# Designing a Minibinder for a Chloroflexota Prolyl Isomerase

A phenylalanine projects from a helix of our target, a peptidyl-prolyl cis-trans isomerase from Chloroflexota, near a loop rich in glycine, proline and threonine. An 86-residue helical minibinder is modelled against this surface. All structures and binding effects here are computed estimates that experiments would have to confirm.

Target sequence: MIIDTSKNYTATIEMENDNLVLELFAKDAPVTVNNFVFLALSGFYDDSTFHRVIMGHLAQAGDPTGTGMGGPGYILPNEITEHKHVTGALSMAPWLKPNAIGSQFFICYVDLPEYDGLYSVFGELKRGWDTFIKLTPRDPTQNPLYSGDRIIRVIITEE

Starting binder: QSRREELEEAVPEFAKGIAYNAIQLLEQGDFDALEKYIEKTARLIVLYVKFNDDDDDDDDDEEELQEFVRRKLLKQVLRLYEERKR

The two are predicted to dock like this:
């Protein structure tokens, strides 16, 4: 484990125009936050995209291929907490198996209480709402000819 | 056990985990996307082994280790592809 759960962790998703700034719940979801931090520091998210953006639902990223099928080559079990899928919640998407996570994550546009207890909420959007609501809508099931909005890198701040 | 041996031992499981998507990219002829995915996964493997090592030895050239792992990882993905075709 590379994080210190007694400290505060912030993720900055650097976009071309402005940034998204998220609090990470390291004390409540230590395994999930540790994985996200490891992937960010490894550059795994560099030059990736928000490959699935469904207005009024969620924006999803963390797949370096942009297909919705990519991940880091390993899985981890879900880490269910008391945090709810409220507007702005940061949660992990499932990968390869039910109740397993890889690298893909999503941020909620609205409250999604149907997801509570199913996916690992590990953070929350604190700044960058204007950028978040302006993300380019993109549904991979429609075989779009354009890429999602680019993530330059994910910067981790420890306090 | 040498750092290269530790890295080579890690490759098969990562290859297995990315195989489905990597093989799809290969079949679609999207070789640039495949190369990028292999490179990112290779870097991840190098760092994964480094962070799990109690001996904080940074003497090895990280770029050389990433290239070593990249080649091994690609070979494993290609082997899994050929096995799938049987």
């Amino acid at each position: 484990m590379i994080i210190d759960t007694s400290k505060n962790y912030t993720a900055t998703i650097e976009m071309e125009n402005d940034n998204l700034v998220l609090e990470l719940f390291a004390k409540d979801a230590p395994v999930t936050v540790n994985n996200f931090v490891f992937l960010a520091l490894s550059g795994f998210y560099d030059d990736s995209t928000f490959h699935r953006v469904i207005m009024g639902h969620l924006a999803q990223a963390g797949d370096p291929t942009g297909t919705g099928m990519g991940g880091p080559g390993y899985i981890l079990p879900n880490e269910i907490t008391e945090h709810k899928h409220v507007t702005g919640a940061l949660s992990m998407a499932p990968w390869l198996k039910p109740n397993a996570i890889g690298s893909q994550f999503f941020i909620c546009y609205v409250d999604l209480p149907e997801y509570d207890g199913l996916y690992s909420v590990f953070g929350e959007l604190k700044r960058g709402w204007d950028t978040f609501i302006k993300l380019t809508p993109r549904d991979p099931t429609q075989n779009p000819l354009y890429s999602g909005d680019r993530i330059i890198r994910v910067i981790i701040t420890e306090e | 056990q040498s750092r290269r041996e530790e890295l080579e031992e890690a490759v098969p499981e990562f290859a297995k985990g990315i195989a489905y998507n990597a093989i799809q990219l290969l079949e679609q002829g999207d070789f640039d996307a495949l190369e990028k995915y292999i490179e990112k996964t290779a870097r991840l493997i190098v760092l994964y082994v480094k962070f799990n090592d109690d001996d904080d030895d940074d003497d090895d050239d990280e770029e050389e280790l990433q290239e070593f792992v990249r080649r091994k990882l690609l070979k494993q993905v290609l082997r899994l592809y050929e096995e799938r075709k049987r």

Each mutant is made from, and compared with, the best design so far, called the parent sequence.

## The glycine-rich loop and the neighbouring helix

If Y37F and K40N are introduced, predicted binding is greatly impaired. In the parent's helix 2, Tyr37 rests on target Pro64 and Thr65 and hydrogen-bonds to the Gly71 backbone, while binder Lys40 bonds to the backbone of target Phe44 and Asp46. The mutant cannot be placed reliably. Phenylalanine lacks the hydroxyl and asparagine lacks lysine's reach, so either could be responsible.

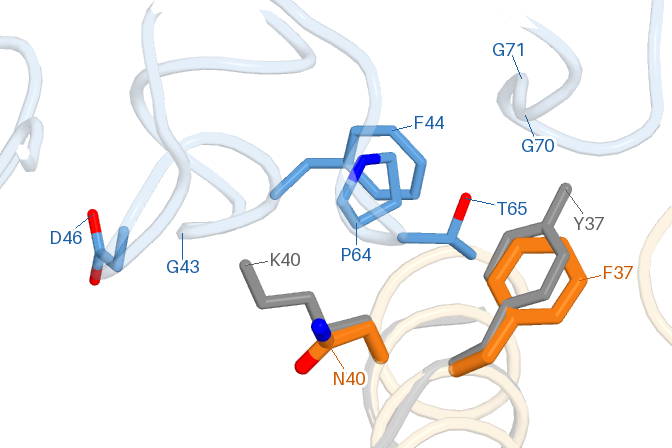
Y37F and K40N overlaid on the parent's pose near target Phe44, Asp46 and Gly71, with old side chains gray, new ones orange and target residues blue. In every panel, a dashed line is a polar contact in that particular model; a bond that most other predictions lack is treated as absent in the text.

The binder is next changed by F14Y and Y37F, and a large predicted impairment follows. Binder Phe14, on helix 1, normally lies against target Gly73 and Tyr74. This mutant adds a hydroxyl there and removes the one at position 37, and no dependable pose emerges. The recurrence of Y37F casts suspicion on it without isolating it.

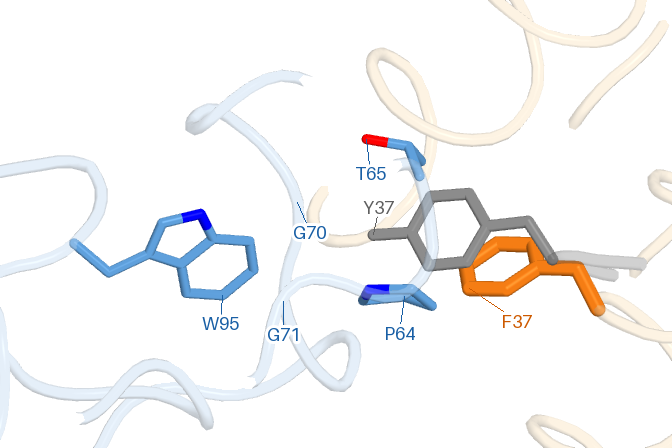
Y37F beside target Pro64, Thr65 and Gly71.

Our model estimates that R43T with L44K sharply diminishes binding. On the parent's helix 2, Arg43 bonds to the target Ser42 backbone, and Leu44 nestles among target Phe38, Leu39, Phe44, Pro72 and Tyr74. The mutant's placement is uncertain, but burying a charge in that hydrophobic pocket is probably costly.

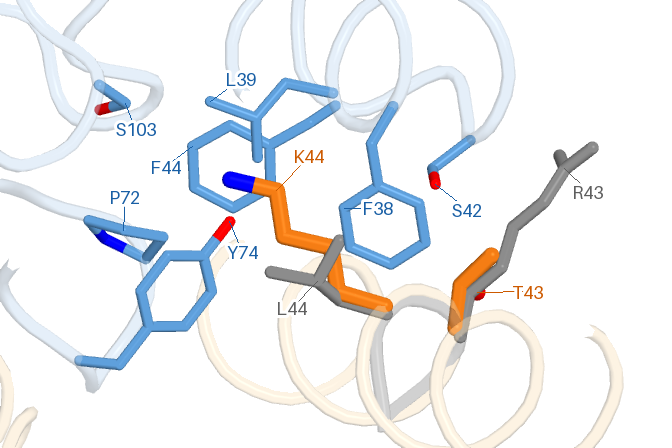
L44K and R43T overlaid on the parent's pose near target Phe38, Ser42, Phe44 and Pro72.

Set against the parent sequence, G17N with L47F is predicted to outperform it. On helix 1, Gly17 only grazes target Gly73, Trp95 and Leu96, whereas Asn17 packs against them and hydrogen-bonds to the Gly73 backbone. On helix 2, Phe47 keeps leucine's contacts with target Phe38 and Ser42 and adds Leu41. Both larger side chains plausibly fill unused space. This mutant becomes the parent sequence.

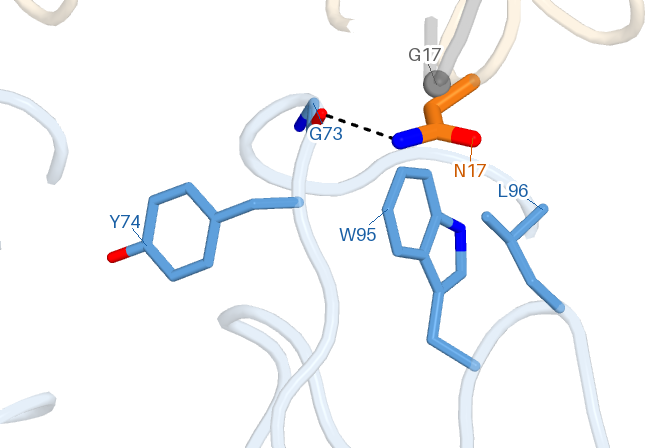
G17N beside target Gly73, Trp95 and Leu96.

Now take F14E with L44Y: it is expected to bind far worse. The parent's Phe14 covers target Pro72, Gly73 and Tyr74, and its Leu44 occupies the adjoining pocket. Glutamate may suit that surface poorly, and tyrosine may overfill the pocket, though no trustworthy pose is available to check either idea.

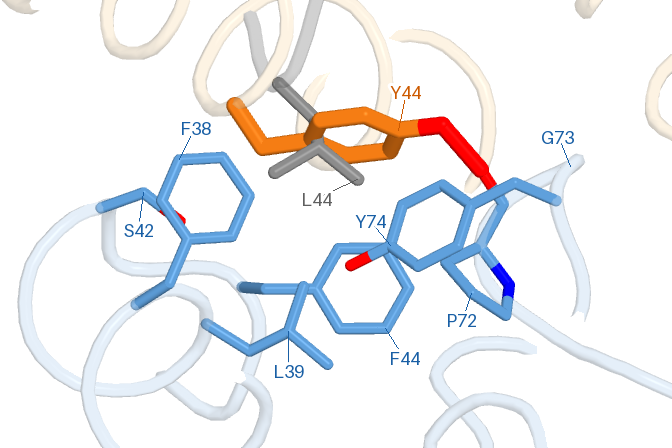
L44Y among target Phe38, Leu39, Phe44 and Pro72.

## The acidic rim and the surrounding loops

For K36E with K40F versus the parent sequence, the prediction reads far worse. On helix 2, the parent's Lys36 forms a salt bridge and a backbone hydrogen bond with target Asp47, while its Lys40 bonds to the backbone of target Gly43, Phe44 and Asp46. The mutant finds no convincing pose. Glutamate probably repels this acidic rim, and phenylalanine's ring cannot replace lysine's hydrogen bonds.

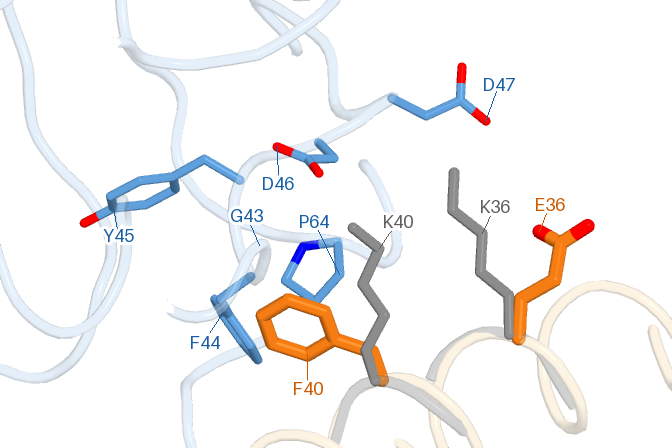
K40F and K36E overlaid on the parent's pose near target Phe44, Asp46 and Asp47.

If L25T and K40R are introduced, the computed verdict is severe impairment. Thr25, on helix 1, still touches target Thr65, as leucine does. Binder Arg40 keeps the bond to the target Asp46 backbone but loses those to Gly43 and Phe44. New packing, and a salt bridge from binder Arg43 to target Asp46, evidently do not compensate. Lysine's geometry may matter, although the smaller Thr25 could also contribute.

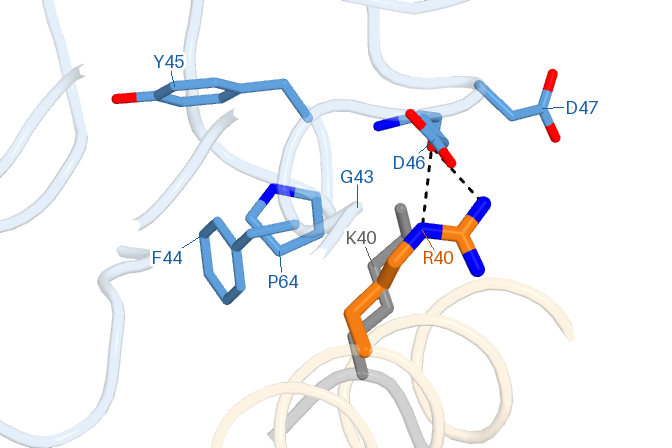
K40R beside target Gly43, Phe44, Asp46 and Pro64.

Changing the binder by N17E and K36R brings a large predicted loss. Binder Glu17 still touches target Gly73 but gives up the backbone bond and the contacts with Trp95 and Leu96. Unlike asparagine, its side chain has no hydrogen to donate. Binder Arg36 leaves target Asp47 and merely brushes Pro64 and Thr65. Either loss could matter.

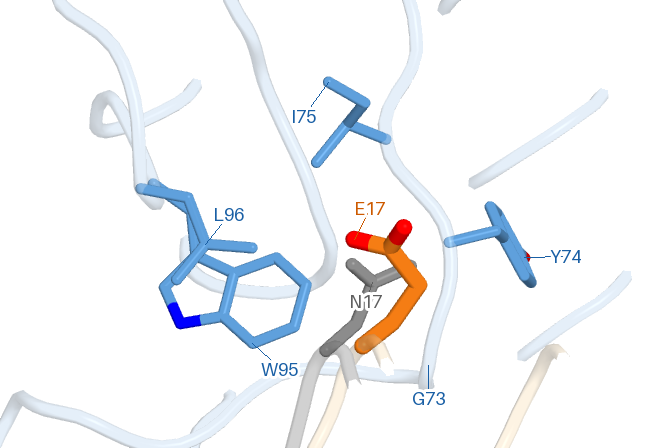
N17E beside target Gly73, Trp95 and Leu96.

The model estimates that Y37L with F47Y greatly weakens binding. Binder Leu37 retains target Thr65 but loses Pro64 and the Gly71 hydrogen bond, and contacts shift elsewhere, with binder Tyr20 leaving target Met69. Binder Tyr47 keeps the same partners as phenylalanine, so position 37 is the likelier cause.

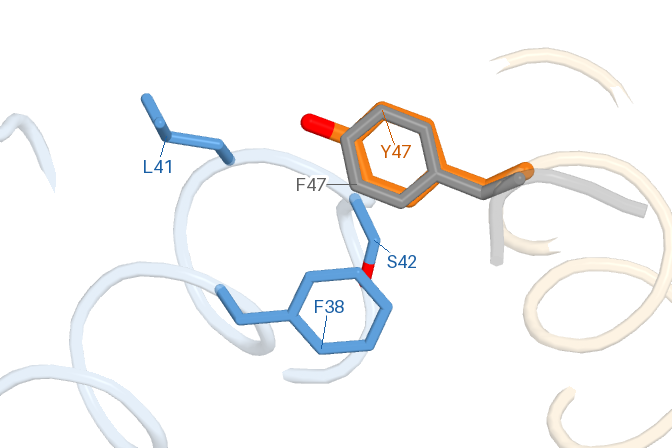
F47Y beside target Phe38, Leu41 and Ser42.

## The hydrophobic patch and its margins

Beside the parent sequence, N17H with F51W is predicted to underperform. Binder His17 preserves asparagine's contacts, including the bond to target Gly73, and adds Tyr74. Trp51, on helix 2, touches target Ile2 just as Phe51 does. These contacts do not explain the decline.

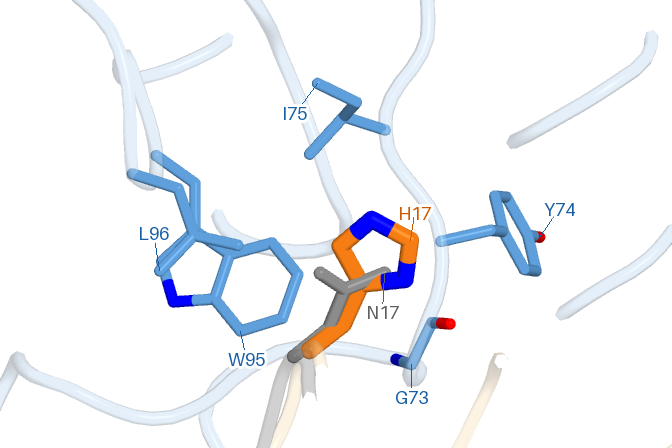
N17H beside target Gly73, Tyr74, Trp95 and Leu96.

Here is how T41I with F51L fares: it is expected to bind better. On helix 2, Thr41 scarcely reaches target Pro72, whereas Ile41 packs against both Pro72 and Phe44, a nonpolar surface that should welcome the loss of a hydroxyl. At binder position 51, leucine contacts target Phe38 instead of Ile2. Either mutation may help, and both are carried forward.

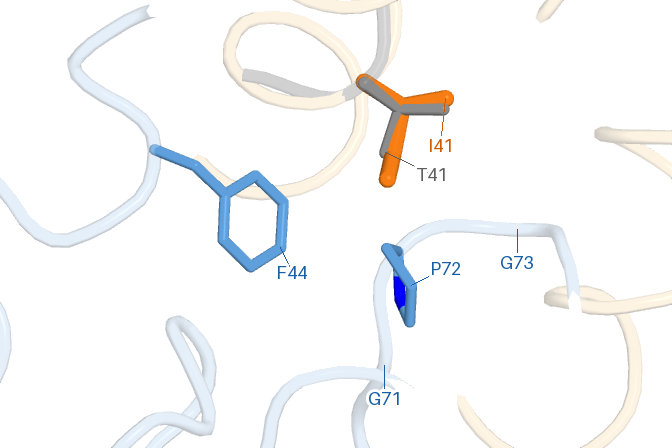
T41I beside target Phe44 and Pro72.

For A33M with Y48N versus the parent sequence, the prediction reads better. On helix 2, Ala33 has no steady partner, but the longer Met33 reaches target Thr65. Binder Asn48 keeps tyrosine's contact with target Phe38, and binder Lys40 regains a bond to the target Gly43 backbone. Added packing is a plausible explanation, though neither mutation is isolated. Both enter the parent sequence.

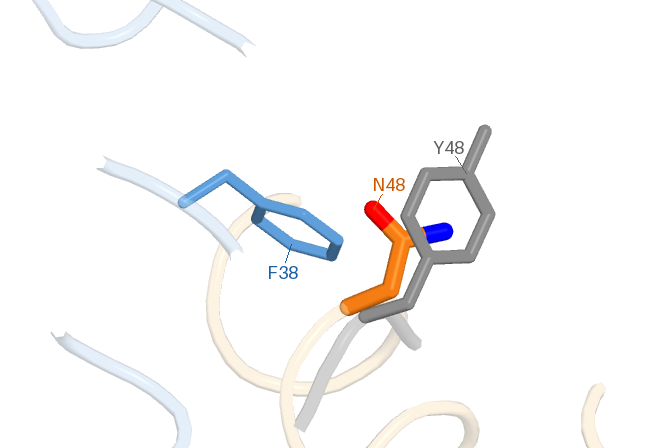
Y48N beside target Phe38.

## The surface around target Pro72 and Gly73

If F14Q and I23V are introduced, predicted binding is impaired. Binder Gln14 touches only target Gly73, losing the ring's contacts with Pro72 and Tyr74. Position 23 on helix 1 has no steady target contact before or after, which points toward the lost aromatic packing.

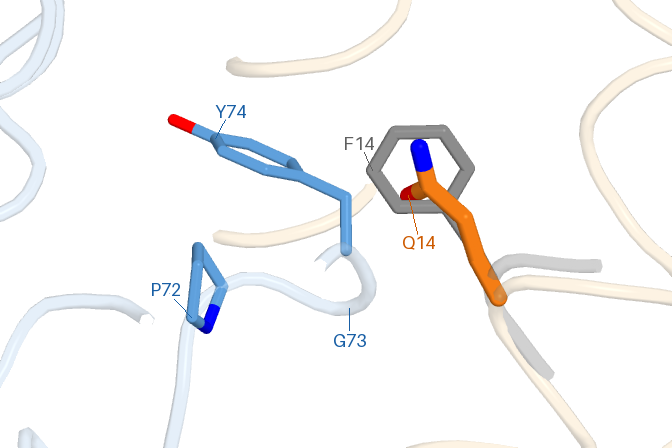
F14Q beside target Pro72, Gly73 and Tyr74.

The binder is then changed by F14Q and L44M, and modelled binding weakens. Binder Gln14 again loses target Pro72 and Tyr74. Binder Met44 stays in the pocket, trading target Phe44 for Ser42 and Tyr74. The mutation shared with the previous mutant, F14Q, is the stronger suspect.

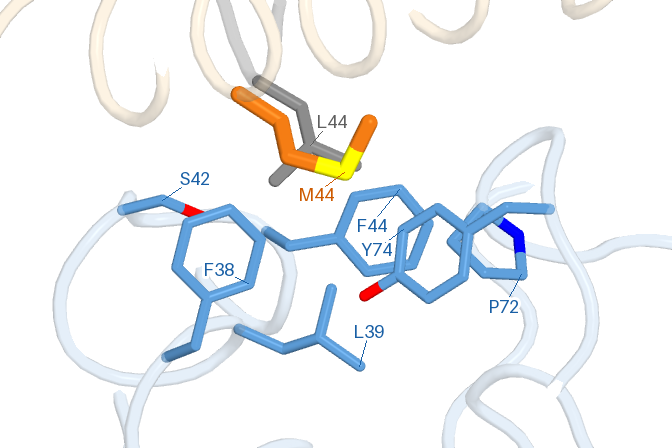
L44M among target Phe38, Leu39, Ser42, Pro72 and Tyr74.

Our model estimates that N21A with F47L leaves binding about unchanged. Ala21, on helix 1, keeps target Met69 but loses asparagine's hydrogen bonds to Thr65 and Thr67, and binder Leu47 no longer reaches target Leu41. Those bonds may earn little over bonds to water, and the ring at position 47 appears dispensable here. The parent sequence stays.

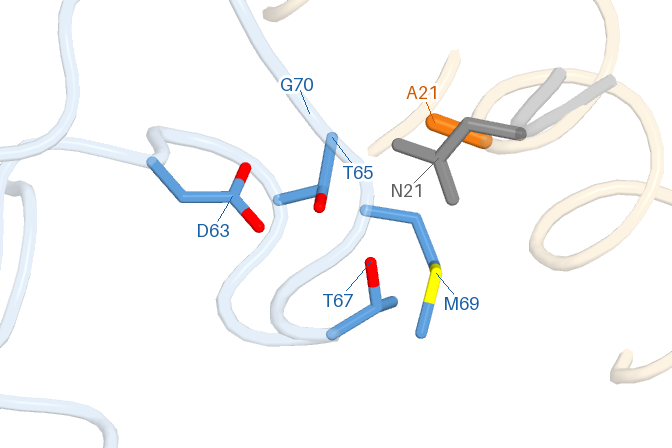
N21A beside target Thr65, Thr67 and Met69.

Set against the parent sequence, N17D with K36E is predicted to fall short. Binder Asp17 still touches target Gly73 and Leu96 but loses the Gly73 backbone bond. Binder position 36 now has no steady contact as either lysine or glutamate. The missing donor is a likely cause, though added negative charge may also count.

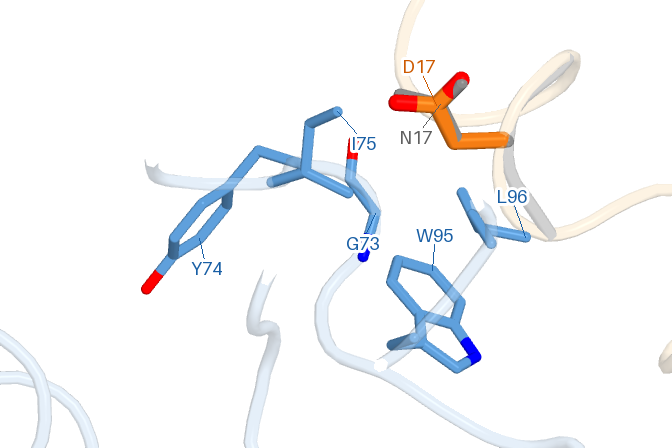
N17D beside target Gly73, Trp95 and Leu96.

Now consider L44M with E62D: it is expected to bind about the same. Binder Met44 keeps target Phe38 and Pro72 while exchanging Leu39 and Phe44 for Ser42 and Tyr74. Position 62, on helix 3, has no steady contact either way. The pocket seems to tolerate a flexible nonpolar chain, which supports blaming F14Q earlier. Neither mutation is kept.

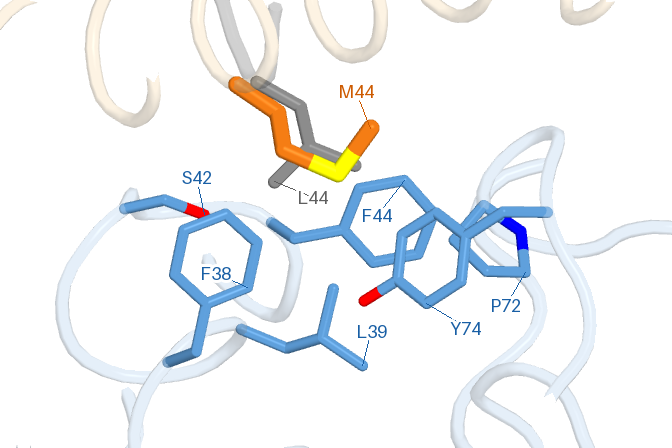
L44M among target Phe38, Phe44, Pro72 and Tyr74.

## The interface as a whole

The best design carries G17N, A33M, T41I, L47F, Y48N and F51L. It is predicted to bind far better than the start, and its interface is modelled with confidence.

Final binder: QSRREELEEAVPEFAKNIAYNAIQLLEQGDFDMLEKYIEKIARLIVFNVKLNDDDDDDDDDEEELQEFVRRKLLKQVLRLYEERKR

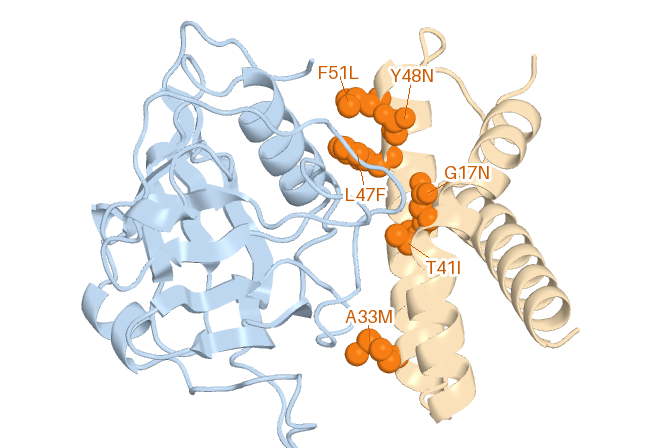
The final complex, with the target pale blue, the binder pale orange and side chains that differ from the start as orange spheres.

Because mutations come in pairs, single-position preferences remain inferences. The predictions favor a nonpolar centre on the binder: Phe14 over target Pro72 to Tyr74, Ile41 against target Phe44 and Pro72, and leucine or methionine at position 44 beside target Phe38.

Around it, they favor binder side chains that hydrogen-bond to the target's backbone: Asn17 to Gly73, Tyr37 to Gly71, and Lys40 to Gly43, Phe44 and Asp46. Binder Met33, Asn48 and Leu51 accompany gains at the margins, while positions 21 and 47 tolerate smaller residues.

The predictions disfavor mutants with glutamate or glutamine at binder position 14, an acid at 17, or lysine or tyrosine at 44. Every mutant replacing Tyr37 or Lys40 is also predicted to bind far worse, even when the substitution looks conservative.